# Tuning a minibinder against a YKOF-related protein

The target is a YKOF-related family protein from Staphylococcaceae.

Target sequence: MTKENAAVREAGAQFNLSVMSDDFAEVILGALDAVETKKVWMKTDDVATAATGSIADVFDVVKAIYLHAAKTGLHVEMSGNIVLGGCNTGEDENDRKEIRLNEETSSQISQQAGCRFSIYPLGEAGYIEKITKSVEKLPDYGVEVSMAPFATRIDGEVNDIFKALETTFTEIQETSAHVVMPFTISCNSPSNR

Starting minibinder: SRKLTKEEIFSLMRQAAAADPEGFEAYLAEGGDKEVYESLGMTQEEFLAEARAMFEELMRQMQ

The two are predicted to dock like this:
Amino acid sequence: MTKENAAVREAGAQFNLSVMSDDFAEVILGALDAVETKKVWMKTDDVATAATGSIADVFDVVKAIYLHAAKTGLHVEMSGNIVLGGCNTGEDENDRKEIRLNEETSSQISQQAGCRFSIYPLGEAGYIEKITKSVEKLPDYGVEVSMAPFATRIDGEVNDIFKALETTFTEIQETSAHVVMPFTISCNSPSNR
Amino acid sequence: SRKLTKEEIFSLMRQAAAADPEGFEAYLAEGGDKEVYESLGMTQEEFLAEARAMFEELMRQMQ
């Protein structure tokens, strides 16, 4: 990574939140209102929500949004991708106490879920070794790991799932110029009854 | 942590190849990852032959 790229540690997320209820709009709006978003740029339209900020703050906000919707007990699905890019929001902000503003509140929400993700680094030899080592660490975060078509599946607490996703993304982006991590997370699905 | 099986490692390779076929071709041309194929008890030649077979099958399925 060049010196210029090393100074840019911003991630972007684009995601859709689906709540399987006639009250879906109230649940989605309530989840968005419950989350502290001042550390990220965020925009919601009629298709999706986009967020950019530091890696830590993007994952913090996306996790918090999901947890606040999921605590209703409804079937909640989120799908989207995390990408490397954007402008630097402050390198020192990641090392200070004013990051992950939703961490304490999120830690109070317990929710089991299943997640599929993939990670697509571009143009680097030796990539498979790094992904292999990253995936081998995933059970240490309290998730169960399995393989699905075109994706890695992890199952466990939402807080653990997002820690696993963030750790994997962070390790891979250290050595890749372009990273895309698509994911889908689902809780309380009728197919799991 | 736990060690990944051969099937799991090839699943990760399949994900990478599907997303970036040209980058995966380059990965094979550079001989793969020594640490990866040695962890599986494979020679480089065995690893590359199997990885190429997987890649060619994947490319046929994606057409």

Every structure and binding outcome here is a computed prediction, and nothing was measured.

## The target's helical face

The first design carries M13F, and the modelled interaction gets weaker. In the binder's first helix, Met13 rests against the target's Ile128, and phenylalanine does the same. Binder Asp20 gains a hydrogen bond to target Tyr127, but the binder's Ile9, Ala16 and Asp33 lose their packing against the target's Thr132, Tyr127 and Gly126, respectively. The rigid ring may fit less easily than flexible methionine, nudging its neighbours away. The starting sequence remains the current lead.

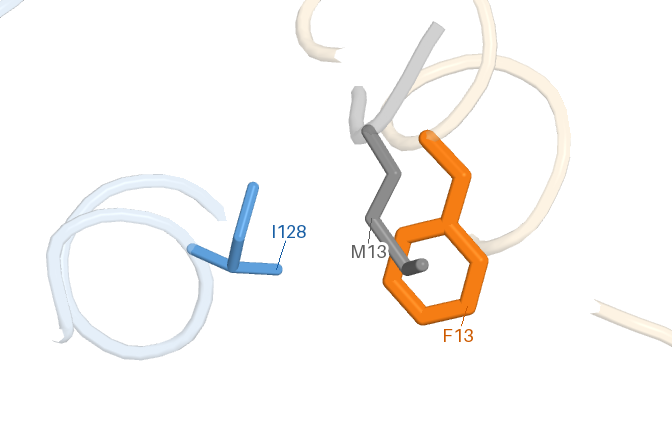
M13F beside target Ile128, with the old side chain in gray, the new one in orange and target residues in blue. Here and below, any dashes link polar atoms that lie close in one sampled model; the discussion ignores those that don't recur across predictions.

With A18L/A19I/E35Y, the modelled interaction stays about the same. The larger side chains at binder positions 18 and 19 meet the same target residues as the alanines did, Phe150 and Tyr120. In the third helix, Tyr35 removes a like-charge pairing with target Glu129 and hydrogen bonds to target Glu136, but gives up a salt bridge to target Lys133. Binder Leu4 also loses its backbone hydrogen bond to Glu136. Gains and losses may cancel, and the mutations are not kept.

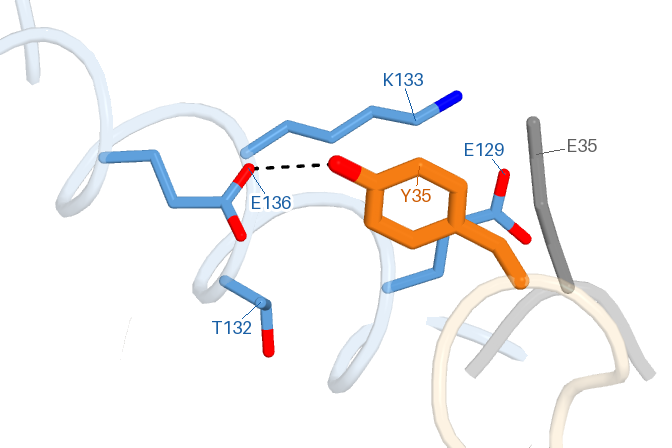
E35Y with the target's Glu129, Thr132, Lys133 and Glu136.

## The two ends of the binder

S1R, at the binder's N-terminus, weakens the modelled interaction. Arginine keeps the backbone hydrogen bond that Ser1 makes to target Asp140 and adds a salt bridge to the same residue. That looks favorable, so the contacts do not explain the result. Ser1 stays.

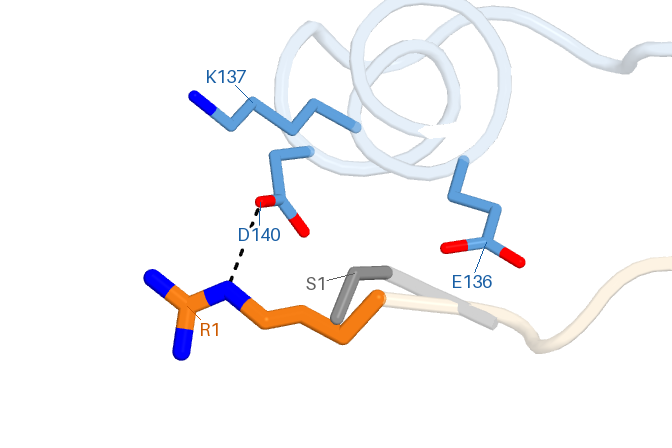
S1R near the target's Glu136, Lys137 and Asp140.

In the fourth helix, L58K makes the modelled interaction weaker. Binder Leu58 lies against target Phe150, whereas lysine only grazes the ring. A branched, nonpolar side chain probably covers this aromatic surface better than a flexible one whose charged tip prefers water. The current lead keeps its leucine.

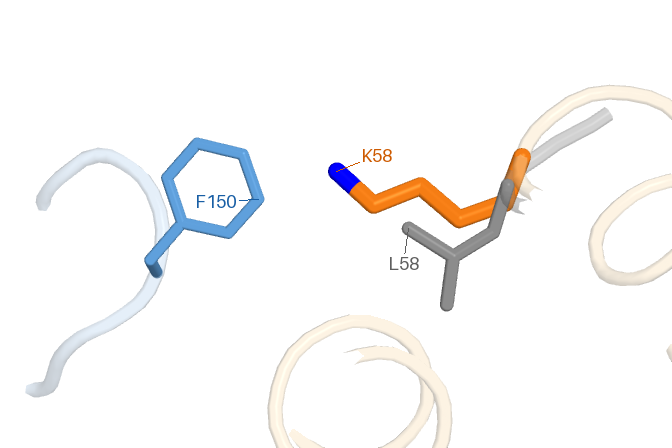
L58K next to target Phe150.

## Around the target's Leu122 loop

D20N leaves the modelled interaction essentially unchanged. Asp20, in the loop after the binder's first helix, has no stable partner on the target, and asparagine merely brushes target Tyr127. Removing the charge seems to matter little when neither side chain really engages the surface, and the mutation is dropped.

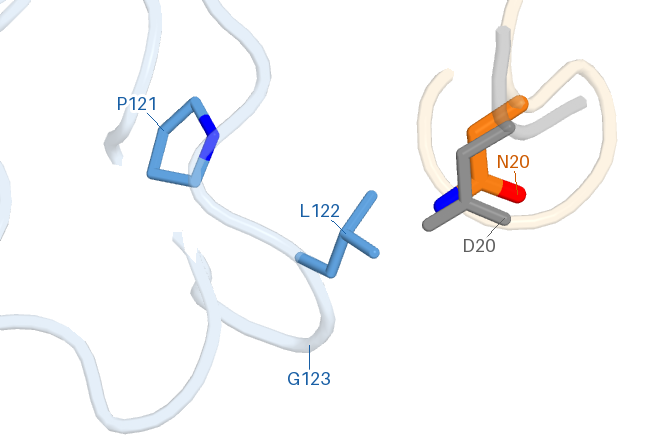
D20N alongside the target's Pro121, Leu122 and Gly123.

Next comes G23Q, and the modelled interaction gets much stronger. Gly23, in the binder's second helix, makes no lasting contact. Glutamine reaches across to hydrogen bond with the target backbone at Pro121, Gly123 and Glu124, while lying against the target's Leu122 and Tyr127. Elsewhere, binder Phe24 and Tyr27 settle against target Ile128 and Tyr127, respectively, and binder Gln15 gains a hydrogen bond to target Ser118.

Loops often leave backbone groups free to pair, and a glutamine amide can both donate and accept hydrogen bonds, which likely explains the fit. Replacing glycine may also steady the helix. This design becomes the current lead.

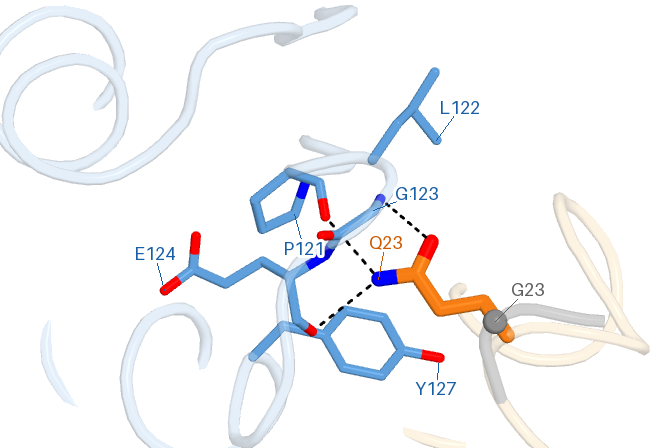
G23Q with the target's Pro121, Leu122, Gly123, Glu124 and Tyr127.

On that background, D20Y strengthens the modelled interaction. Binder Asp20 only skims target Leu122, but tyrosine packs against both Leu122 and target Tyr120. Binder Gln15 gains a hydrogen bond to target Thr152, although binder Gln23 loses its bond to the target's Glu124 backbone. The ring appears to cover nonpolar surface that aspartate and asparagine are too small and polar to use. Tyr20 joins Gln23 in the current lead.

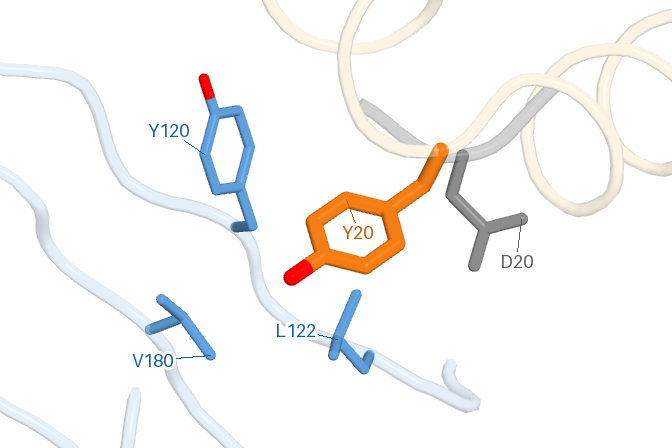
D20Y with the target's Tyr120, Leu122 and Val180.

## Between the target's strands and its loop

E8W/I9Y/Q15Y puts aromatic residues along the first helix, and the modelled interaction becomes far weaker. In the current lead, binder Glu8 lies against target Met147 and binder Ile9 against target Thr132. Binder Gln15 hydrogen bonds to the target's Ser118, Thr152 and Ala151 backbone. The variant cannot be placed reliably on the target, so its contacts are unknown. The rings may overcrowd a close-fitting face, but no single mutation can be blamed, and none is kept.

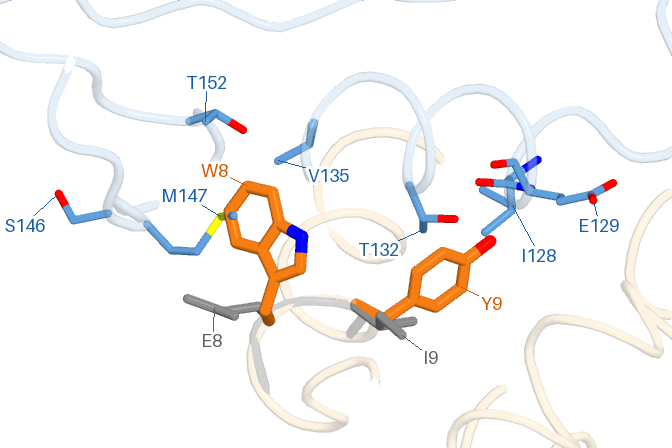
E8W and I9Y, laid onto the earlier design's pose, near target residues including Thr132, Val135 and Met147.

Under the reversion Q23G, the modelled interaction weakens sharply. Glycine loses the hydrogen bonds to the target's Pro121 and Gly123 backbone, along with the packing against Leu122 and Tyr127. Binder Phe24 and Tyr27 also let go of target Ile128 and Tyr127, respectively. Tyr20 is still present in the binder, so it evidently cannot stand in for Gln23, which stays.

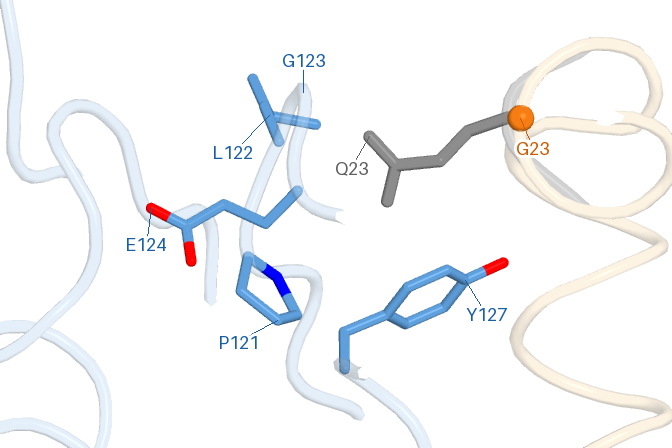
Q23G beside the target's Pro121 to Glu124 and Tyr127.

E8L alone gives a much weaker modelled interaction. Leucine might seem a natural partner for target Met147, which binder Glu8 touches, yet the prediction finds no dependable binding arrangement, leaving no new contacts to explain why. Both designs that replace Glu8 end this way, which suggests that the glutamate matters beyond its visible contact. It is retained.

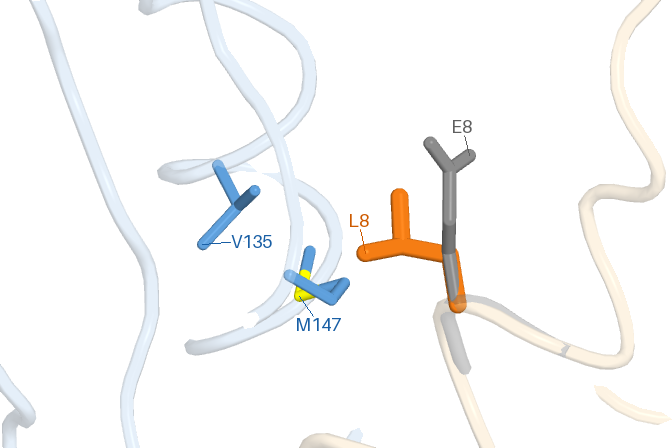
E8L, laid onto the earlier design's pose, with the target's Val135 and Met147.

The modelled interaction holds about steady with Y20F. Phenylalanine sits against the target's Tyr120 and Leu122 just as tyrosine does, so the ring, rather than the hydroxyl, is probably what counts here. The current lead keeps Tyr20.

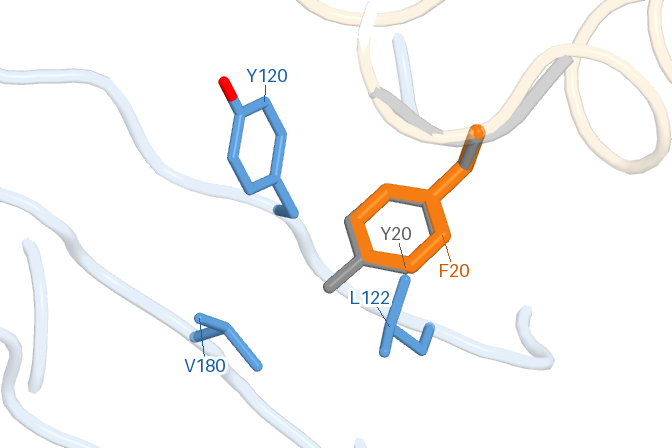
Y20F with the target's Tyr120, Leu122 and Val180.

## The target's Tyr127, Ile128 and their surroundings

A16M makes little difference to the modelled interaction. Ala16, in the binder's first helix, touches target Tyr127, and methionine extends to target Tyr120 as well. Some hydrogen bonds involving backbone appear elsewhere, while binder Phe24 loses contact with target Ile128. There seems to be room for a longer side chain, though nonpolar bulk alone brings no clear benefit. The mutation is not carried forward.

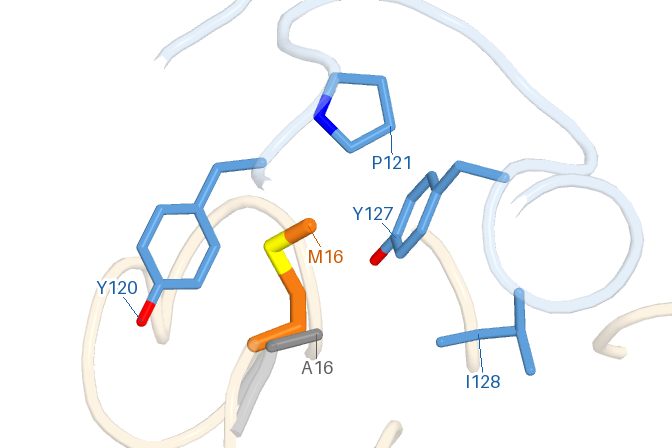
A16M among the target's Tyr120, Pro121, Tyr127 and Ile128.

Combining S1R/Y20N/Y27F leaves the modelled interaction far weaker. Binder Arg1 lacks serine's backbone hydrogen bond to target Asp140 and makes only glancing contacts. Binder Asn20 gives up the packing against target Tyr120 and hardly reaches Leu122. Binder Phe27, like the tyrosine it replaces, still meets the target's Tyr127 and Ile128. Earlier designs make positions 1 and 20 the likelier causes, but their effects cannot be separated here. The current lead stands.

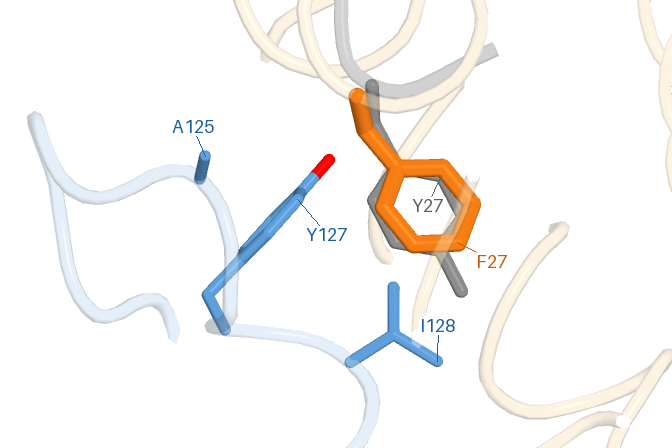
Y27F near the target's Ala125, Tyr127 and Ile128.

With A16Q/E35A/S39R, the modelled interaction gets stronger. Where alanine touched only target Tyr127, binder Gln16 nestles among the target's Tyr120, Tyr127, Ile128 and Ile131 and hydrogen bonds to its Ile119 backbone, something methionine's side chain did not do. In the third helix, Ala35 stays against target Glu129 without placing a negative charge beside it. Binder Arg39 forms a salt bridge with target Glu136, where serine had no regular contact.

Each change is chemically plausible, but none is tested alone, so the credit belongs to the set. All three enter the current lead.

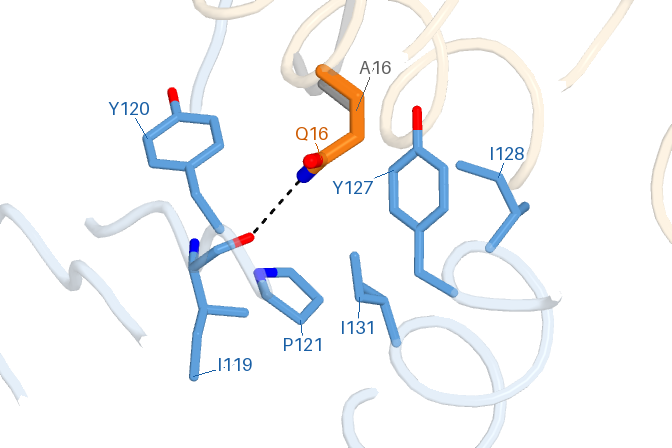
A16Q with the target's Ile119, Tyr120, Pro121, Tyr127, Ile128 and Ile131.

I9V/Y20D/Q23G greatly weakens the modelled interaction. The binder's shorter Val9 scarcely reaches target Thr132, and its Asp20 loses the ring's contacts with target Tyr120 and Leu122. Binder Gly23 gives up the hydrogen bonds to the target backbone, keeping only a faint touch on Tyr127. The result agrees with the single mutations at positions 20 and 23, and suggests that the newer residues at 16, 35 and 39 cannot make up for these losses. The design is set aside.

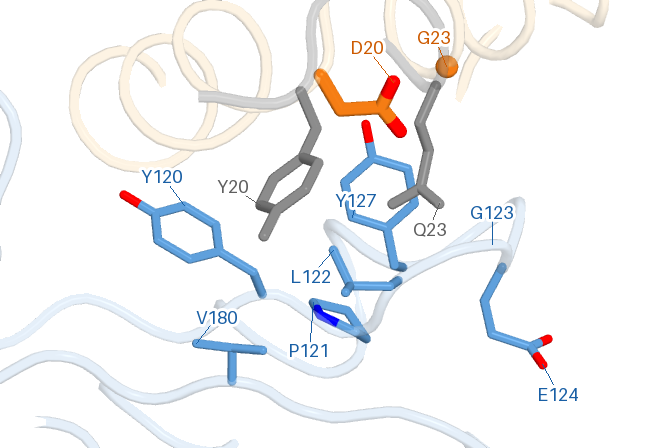
Q23G and Y20D with the target's Tyr120 to Glu124, Tyr127 and Val180.

For Q15I/Y27L/D33H, the modelled interaction is much weaker. Binder Ile15 still lies against the target's Phe150 and Ala151 and adds Tyr120, but cannot make glutamine's hydrogen bonds to Ser118, Thr152 and the Ala151 backbone. Binder Leu27 loses target Tyr127 and only brushes Ile128. Binder His33 relieves a like-charge pairing with target Glu129, yet loses aspartate's hydrogen bonds to the backbone of Ile128 and Glu129. Aspartate probably suits that spot because the first turn of a helix exposes backbone NH groups. Any of these losses could contribute, and the mutations are not kept.

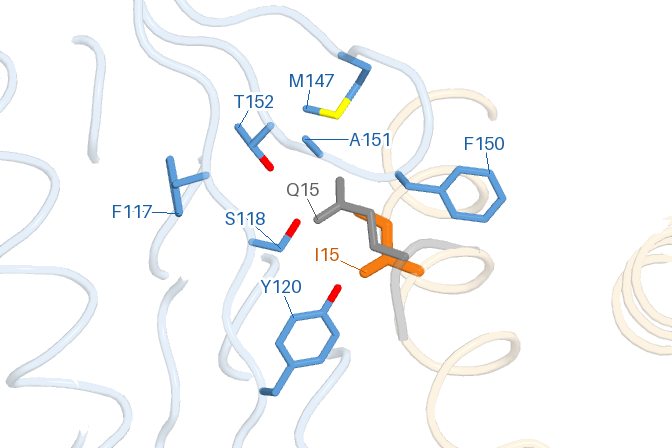
Q15I with target residues including Ser118, Tyr120, Phe150, Ala151 and Thr152.

## The interface as a whole

The best design overall carries A16Q/D20Y/G23Q/E35A/S39R. Its modelled interaction is much stronger than that of the starting design, and its interface is predicted with confidence.

Final sequence: SRKLTKEEIFSLMRQQAAAYPEQFEAYLAEGGDKAVYERLGMTQEEFLAEARAMFEELMRQMQ

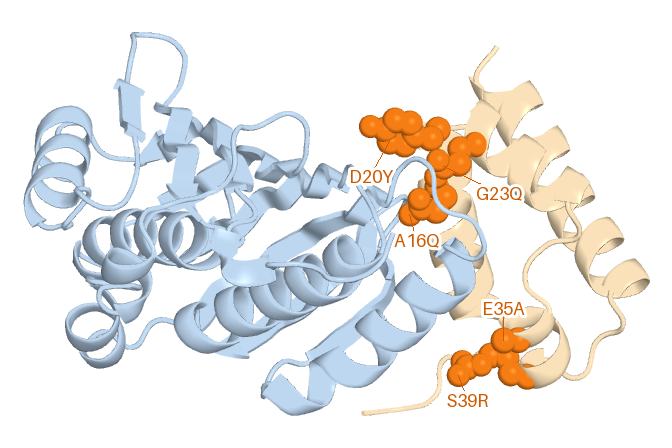
The final complex, with the target in pale blue, the binder in pale orange and the side chains that differ from the start as orange spheres.

The predictions most clearly favor a binder that engages the target from Tyr120 to Tyr127. That means glutamine at binder position 23 to hydrogen bond with exposed backbone, and an aromatic ring at position 20, either tyrosine or phenylalanine, to cover target Tyr120 and Leu122. As a group, they also favor glutamine at 16 to reach the target's Ile119 backbone, a small neutral residue at 35 beside target Glu129, and arginine at 39 opposite target Glu136.

Among the binder's original residues, single mutations support keeping Glu8 above all, along with Ser1, flexible Met13 against target Ile128, and nonpolar Leu58 against target Phe150. Evidence from combined mutations, which is less direct, points to hydrogen-bonding side chains at 15 and 33 and an aromatic one at 27.

The predictions disfavor glycine at 23, a short polar residue at 20, arginine at 1 and lysine at 58. They also argue against loading the first helix with rings or swapping its polar contact residues for greasy ones. On this target, extra bulk is expected to help most where it finds a matching partner: an amide for free backbone, or a ring for uncovered nonpolar surface.